# Side-chain changes in a nanobody against RsfS

The target is the ribosomal silencing factor RsfS from Acidobacteriota.

Target sequence: MENVDLFVNTVINAAEDKKAENIEVLKVSDLTTIADFFVIMTGNSKVQNQAIADAIVEKAGKKGLFSVEGYDLAEWILLDYGSVIVHIFTPEKREFYDLESLWADAEKILKRDEN

Starting nanobody, numbered sequentially along the chain: QVQLVESGGGLVQAGGSLRLSCAASGIIFRFYMMAWYRQDPGKQRALVARIVTPSSIRYDDSVKGRFTISRDNAKNTVHLQMNSLKPEDTAVYYCNAVNLLRGNDYWGQGTQVTVSS

Here is the predicted structure of the unmutated complex.
């Protein structure tokens, strides 16, 4: 991934086309070696989460995609692009797992507000 | 291999206390959400409590104020302090660990808690 900022923007744009909400980008490279960025977002249903994931894969491509987890239940879908890991939650599961609390010290690069 | 081993269950009189412990191995513990679930005969497992960090804790309403979940990242353990126990707390209690980096989870074998009146 030569330009991670461009890649992250591609993910965000694809997700917004499918009405993903509360998109946050966390820089985690100083906190873990697993990835450089988490992109976290919310869809309001399992079907919408699948559509968001499909749109991201279509637009960002499959070439750098190492794995997809949780697609069938779609309460929490994880797209592992190596340096960027995309997390797509239903609202209930986002609150339940509270992933952001684990990374409270992470630099918030993009906070997708109300526009 | 990942293993979760519960301990501390048993028989106790109503109003008594138990401390459940879950020892985790084969994982980088601090990246996991830890939880306790209970299962009544013929029912699905139900959340009792979950912990991500000391500032990110959630309890089922029926145990709030009586149960305390905690974790010790140095020892790879999660605990459930169960005070003011009632007969309706009788169940099999399961430890659950969710990898917050990868989305997969693991379950322990369960420990029986029986509260007699």
């Amino acid at each position: 991934m030569e330009n991670v900022d461009l890649f992250v923007n591609t993910v965000i744009n694809a997700a917004e086309d499918k009405k993903a909400e509360n998109i946050e980008v966390l820089k985690v490279s100083d906190l873990t070696t697993i990835a450089d960025f988490f992109v976290i977002m919310t869809g309001n249903s399992k079907v919408q989460n699948q559509a968001i994931a499909d749109a991201i894969v279509e637009k960002a491509g499959k070439k750098g995609l190492f794995s997809v987890e949780g697609y069938d239940l779609a309460e929490w879908i994880l797209l592992d692009y190596g340096s960027v890991i995309v997390h797509i939650f239903t609202p209930e599961k986002r609150e339940f797992y509270d992933l952001e609390s684990l990374w409270a010290d992470a630099e918030k690069i993009l906070k997708r507000d109300e526009n | 291999q990942v293993q979760l081993v519960e301990s501390g269950g048993g028989l106790v009189q109503a109003g008594g206390s138990l401390r459940l412990s879950c020892a985790a191995s084969g994982i980088i513990f601090r990246f996991y959400m830890m939880a306790w679930y209970r299962q009544d005969p013929g029912k699905q497992r139900a959340l009792v409590a979950r912990i991500v960090t000391p500032s990110s804790i959630r309890y089922d309403d029926s145990v709030k104020g009586r149960f305390t979940i905690s974790r010790d990242n140095a020892k790879n353990t999660v605990h459930l302090q169960m005070n003011s126990l009632k007969p309706e707390d009788t169940a099999v209690y399961y430890c659950n660990a969710v990898n917050l980096l990868r989305g997969n989870d693991y379950w322990g074998q369960g420990t029986q808690v029986t509260v007699s009146s």

All structures and binding effects described here are predicted by computation, and none has been measured in a lab.

## The CDR3 contacts and the edge of CDR1

The first mutant, Leu100Tyr in CDR3, is computed to be strongly unfavorable compared with the starting design. Leu100 sits against a hydrophobic cluster formed by the target's Trp76, Tyr97, Leu99 and Leu102. With tyrosine, no reliable binding pose emerges. A rigid ring with a polar tip may fit this cluster poorly.

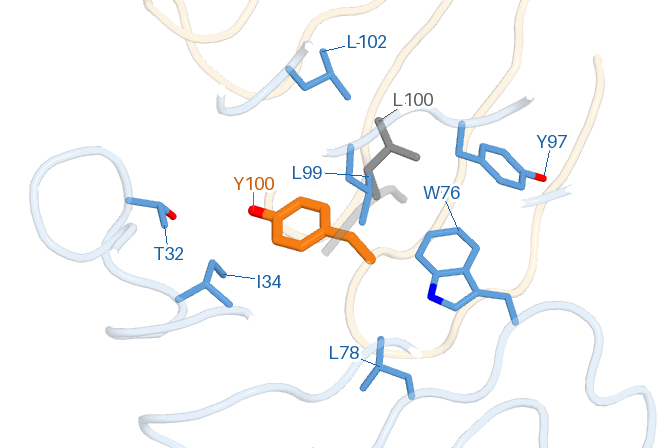
Leu100Tyr, with the old side chain in gray, the new one in orange and target residues, including Trp76, Tyr97, Leu99 and Leu102, in blue. Only one of the repeated predictions is pictured each time, with dashes for its possible hydrogen bonds; a bond that most other predictions lack is treated as absent in the text.

In CDR1, Arg30Glu is computed to be unfavorable. Arg30 only grazes the target's Leu31 and Leu102, yet reversing its charge leaves the nanobody's placement uncertain. Such light contacts do not explain the loss, though a longer-range electrostatic effect is possible.

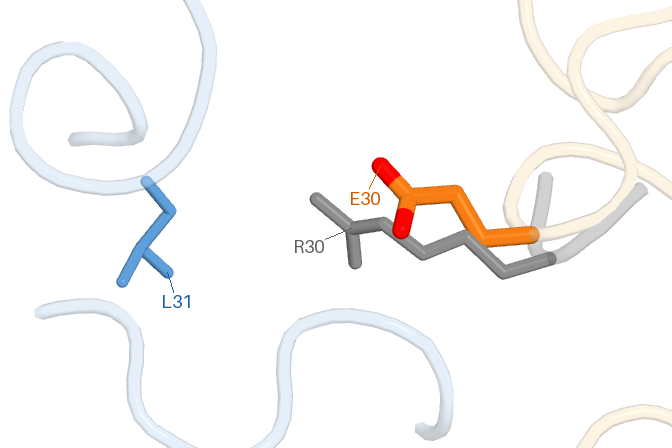
Arg30Glu beside the target's Leu31.

Val98Met, back in CDR3, is also computed to be unfavorable. The short, branched valine rests against the target's Trp76 and Tyr97, while the mutant has no dependable pose. Methionine is hydrophobic too, so its extra length or flexibility is the likelier problem.

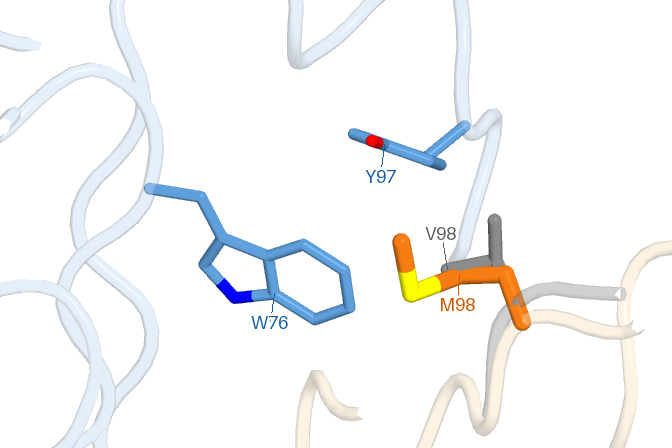
Val98Met with the target's Trp76 and Tyr97.

For Leu100Met, the computed effect is strongly unfavorable. Leucine's contacts with the target's hydrophobic cluster give way to an arrangement too uncertain to interpret. Since methionine is close to leucine in size and greasiness, the branched shape probably matters here.

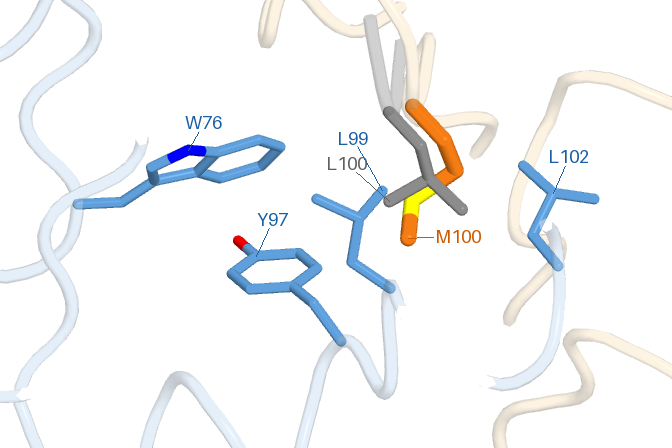
Leu100Met among the target's Trp76, Tyr97, Leu99 and Leu102.

Shortening the same side chain with Leu100Ala is computed to be highly unfavorable. No convincing complex is predicted, and a lone methyl group would presumably leave a gap where leucine meets the cluster. With larger, similar-sized and smaller replacements all losing heavily, the site appears to need a close match in shape.

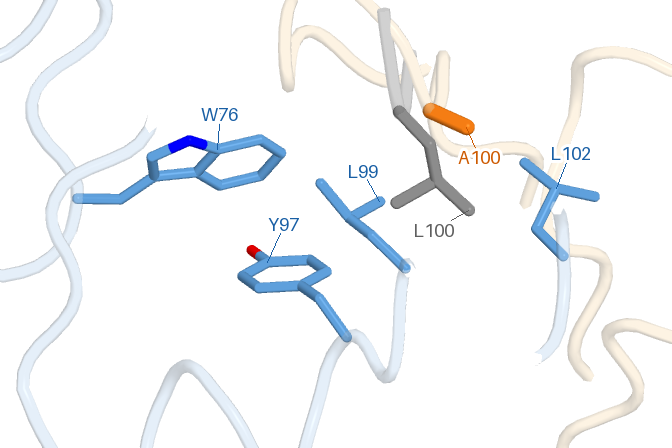
Leu100Ala with the target's Trp76, Tyr97, Leu99 and Leu102.

One residue along, Leu101Trp is computed to be unfavorable. Leu101 lies against another hydrophobic patch, made of the target's Ile34, Phe38 and Trp103. The tryptophan mutant cannot be placed with confidence, perhaps because the indole is too bulky to settle there.

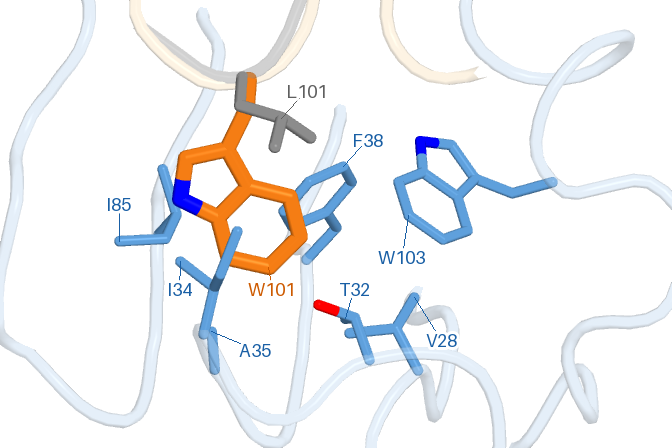
Leu101Trp and surrounding target residues, including Ile34, Phe38 and Trp103.

Val98Tyr is computed to be unfavorable by a wide margin. Valine's fit against the target's Trp76 and Tyr97 is replaced by no well-defined pose. Tyrosine costs more than methionine does, which suggests that space is tight: aromatic neighbors do not necessarily leave room for another ring.

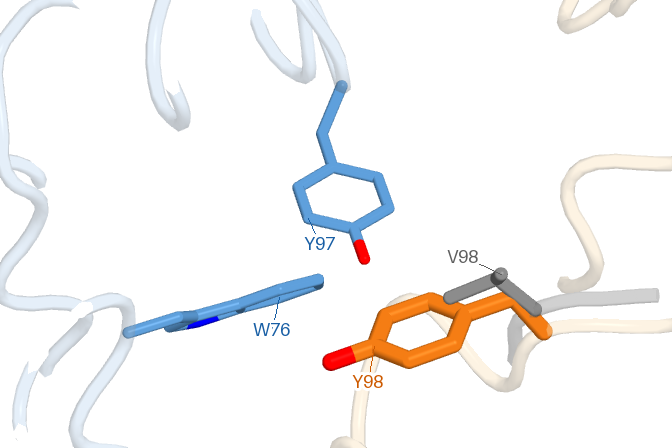
Val98Tyr next to the target's Trp76 and Tyr97.

## CDR1 and CDR2 along the target's helical surface

The CDR2 change Val52Tyr is computed to be strongly unfavorable. Val52 makes only glancing contact with the target's Tyr97, Asp98, Ser101 and Leu102, and the mutant yields no trustworthy pose. The gap beside valine may be too narrow for tyrosine, so light contact should not be read as free space.

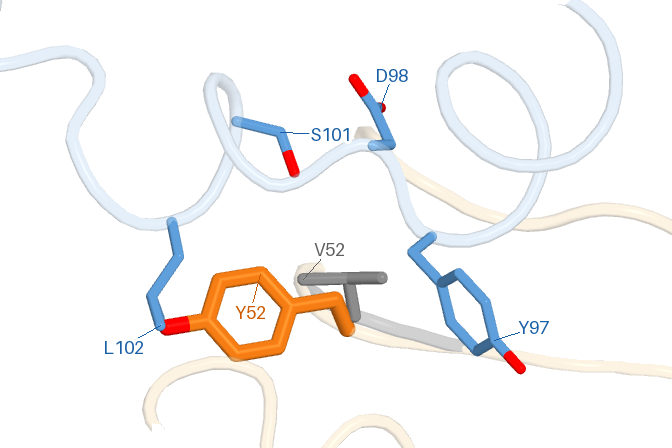
Val52Tyr laid onto the earlier design's pose, with the target's Tyr97, Asp98, Ser101 and Leu102.

With Arg30Phe, the computed result is unfavorable. A phenyl ring could in principle build on arginine's faint contact with the target's Leu31 and Leu102, but the predicted complex becomes unreliable. Both glutamate and phenylalanine remove a positive charge, which may be the shared cause.

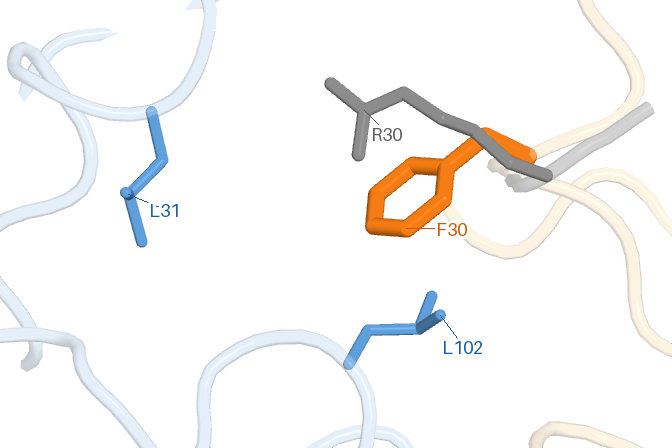
Arg30Phe near the target's Leu31 and Leu102.

Arg58Glu, in CDR2, is computed to be very unfavorable. Arg58 leans on the ring of the target's Phe96, whereas the glutamate mutant has no clear placement. A shorter side chain ending in a carboxylate is plausibly a poor partner for a nonpolar, electron-rich ring.

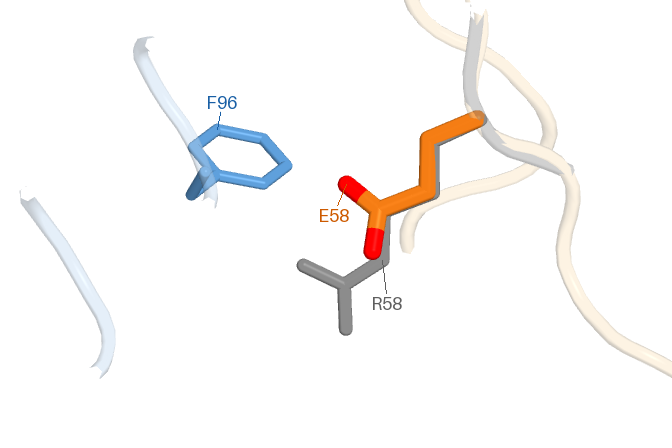
Arg58Glu superimposed on the earlier design's pose, beside the target's Phe96.

Also in CDR2, Arg50Val has a strongly unfavorable computed effect. Arg50 hydrogen-bonds to the backbone of the target's Glu95 and Phe96 and also lies against Phe96. Valine's side chain has neither the reach nor the donors to do this, which probably explains why no credible pose remains.

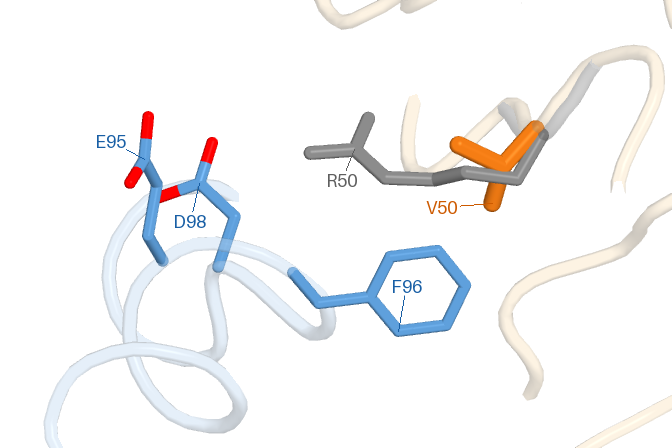
Arg50Val overlaid on the earlier design's pose, with the target's Glu95, Phe96 and Asp98.

Arg58Met is computed to be favorable, and this mutant replaces the starting sequence as the best design so far. Methionine rests on the target's Phe96 just as arginine does, so the contacts alone do not account for the gain. One reading is that a flexible, uncharged chain covers the ring without the cost of pulling a charge away from water. That would also fit the heavy loss with glutamate.

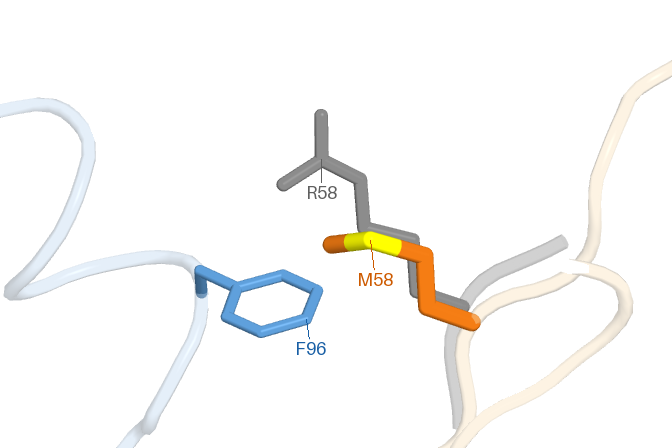
Arg58Met against the target's Phe96.

Added on top of Arg58Met, the CDR1 change Met33Leu is computed to be about neutral and is not carried forward. Both side chains contact the target's Phe96 and Tyr97. Position 33 seems to accept either medium-sized hydrophobic residue, unlike position 100, where exchanging the same pair is costly.

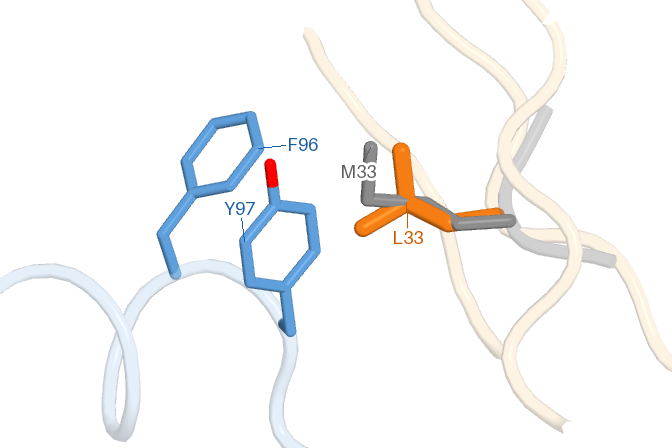
Met33Leu with the target's Phe96 and Tyr97.

## CDR3 at the target's strands, and the CDR1 rim

Arg102Leu, in the nanobody's CDR3, is computed to be unfavorable relative to the best design so far. Arginine forms a salt bridge with Asp80 on a target strand, while leucine merely brushes the target's Ile34, Glu69, Leu78 and Ile85. These loose contacts apparently cannot make up for the lost charge pair.

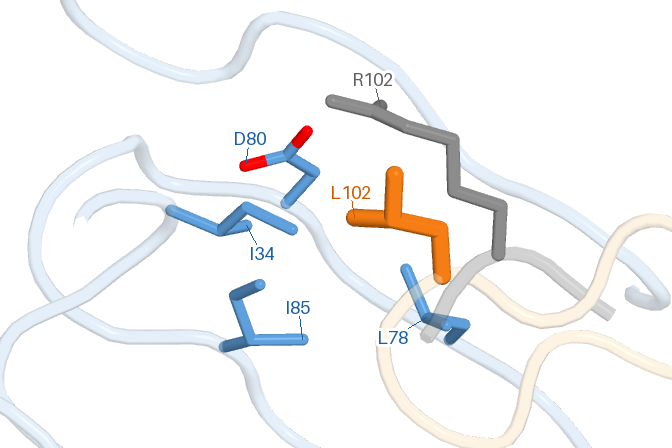
Arg102Leu with the target's Ile34, Leu78, Asp80 and Ile85.

The computed effect of Leu101Pro is favorable, so it joins Arg58Met in the best design so far. Proline keeps leucine's contacts with the target's Ile34 and Phe38 and gives up the one with Trp103, while its backbone gains a hydrogen bond to the target's His87. Proline has no amide hydrogen, so its carbonyl would be the acceptor. The gain may come from that bond, a stiffer loop or both. Together with the tryptophan result, it suggests that a compact residue suits this spot.

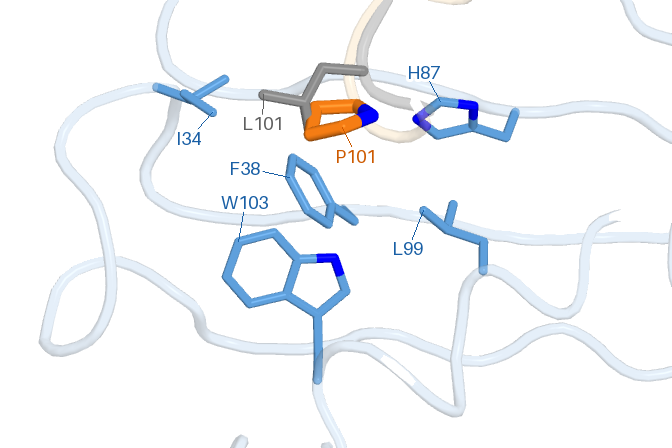
Leu101Pro among the target's Ile34, Phe38, His87, Leu99 and Trp103.

Arg30Lys is computed to be essentially neutral, and the best design so far keeps its arginine. In this background, either side chain just skims the target's Leu102. Lysine preserves the positive charge that glutamate and phenylalanine remove, which supports a role for charge, although those mutants come from the starting design.

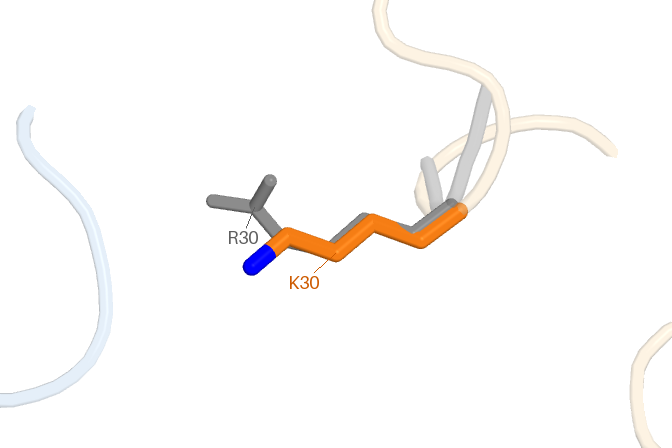
Arg30Lys, with no target residue close enough to be drawn.

## The interface as a whole

The best design overall is Arg58Met + Leu101Pro. It is computed to be far more favorable than the start, and its interface is predicted with moderate confidence.

Final sequence: QVQLVESGGGLVQAGGSLRLSCAASGIIFRFYMMAWYRQDPGKQRALVARIVTPSSIMYDDSVKGRFTISRDNAKNTVHLQMNSLKPEDTAVYYCNAVNLPRGNDYWGQGTQVTVSS

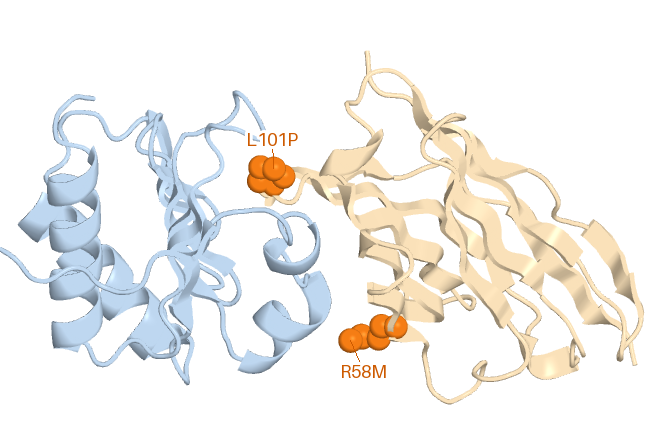
The whole final complex, with the target in pale blue, the nanobody in pale orange and the side chains of Arg58Met + Leu101Pro as orange spheres.

The predictions favor a binder that covers the target's Phe96 and Tyr97 with mostly aliphatic side chains. The nanobody's Met33, framework Leu47 and Met58 gather around Phe96, and leucine serves about equally well at position 33. In CDR3, a small valine at 98 meets the target's Trp76 and Tyr97, while a branched leucine at 100 meets its Tyr97, Leu99 and Leu102. The nanobody's Pro101 and Phe31 share the target patch of Ile34, Phe38 and Trp103.

The favored polar contacts run from the nanobody's Arg50 to the target backbone at Glu95 and Phe96, from its Arg102 to the target's Asp80, and from its Pro101 backbone to the target's His87. Its Ser56 also hydrogen-bonds to the target's Asp98, though no mutant tests Ser56, Phe31 or Leu47. At binder position 30, arginine or lysine is preferred.

On the binder, the predictions argue against extra bulk at 52, 98 and 101, a negative charge at 30 or 58, and replacing Arg50, Leu100 or Arg102. Every aromatic substitution tried is computed to be unfavorable, so this ring-rich surface appears best served by closely fitting aliphatic side chains, with the polar anchors left in place.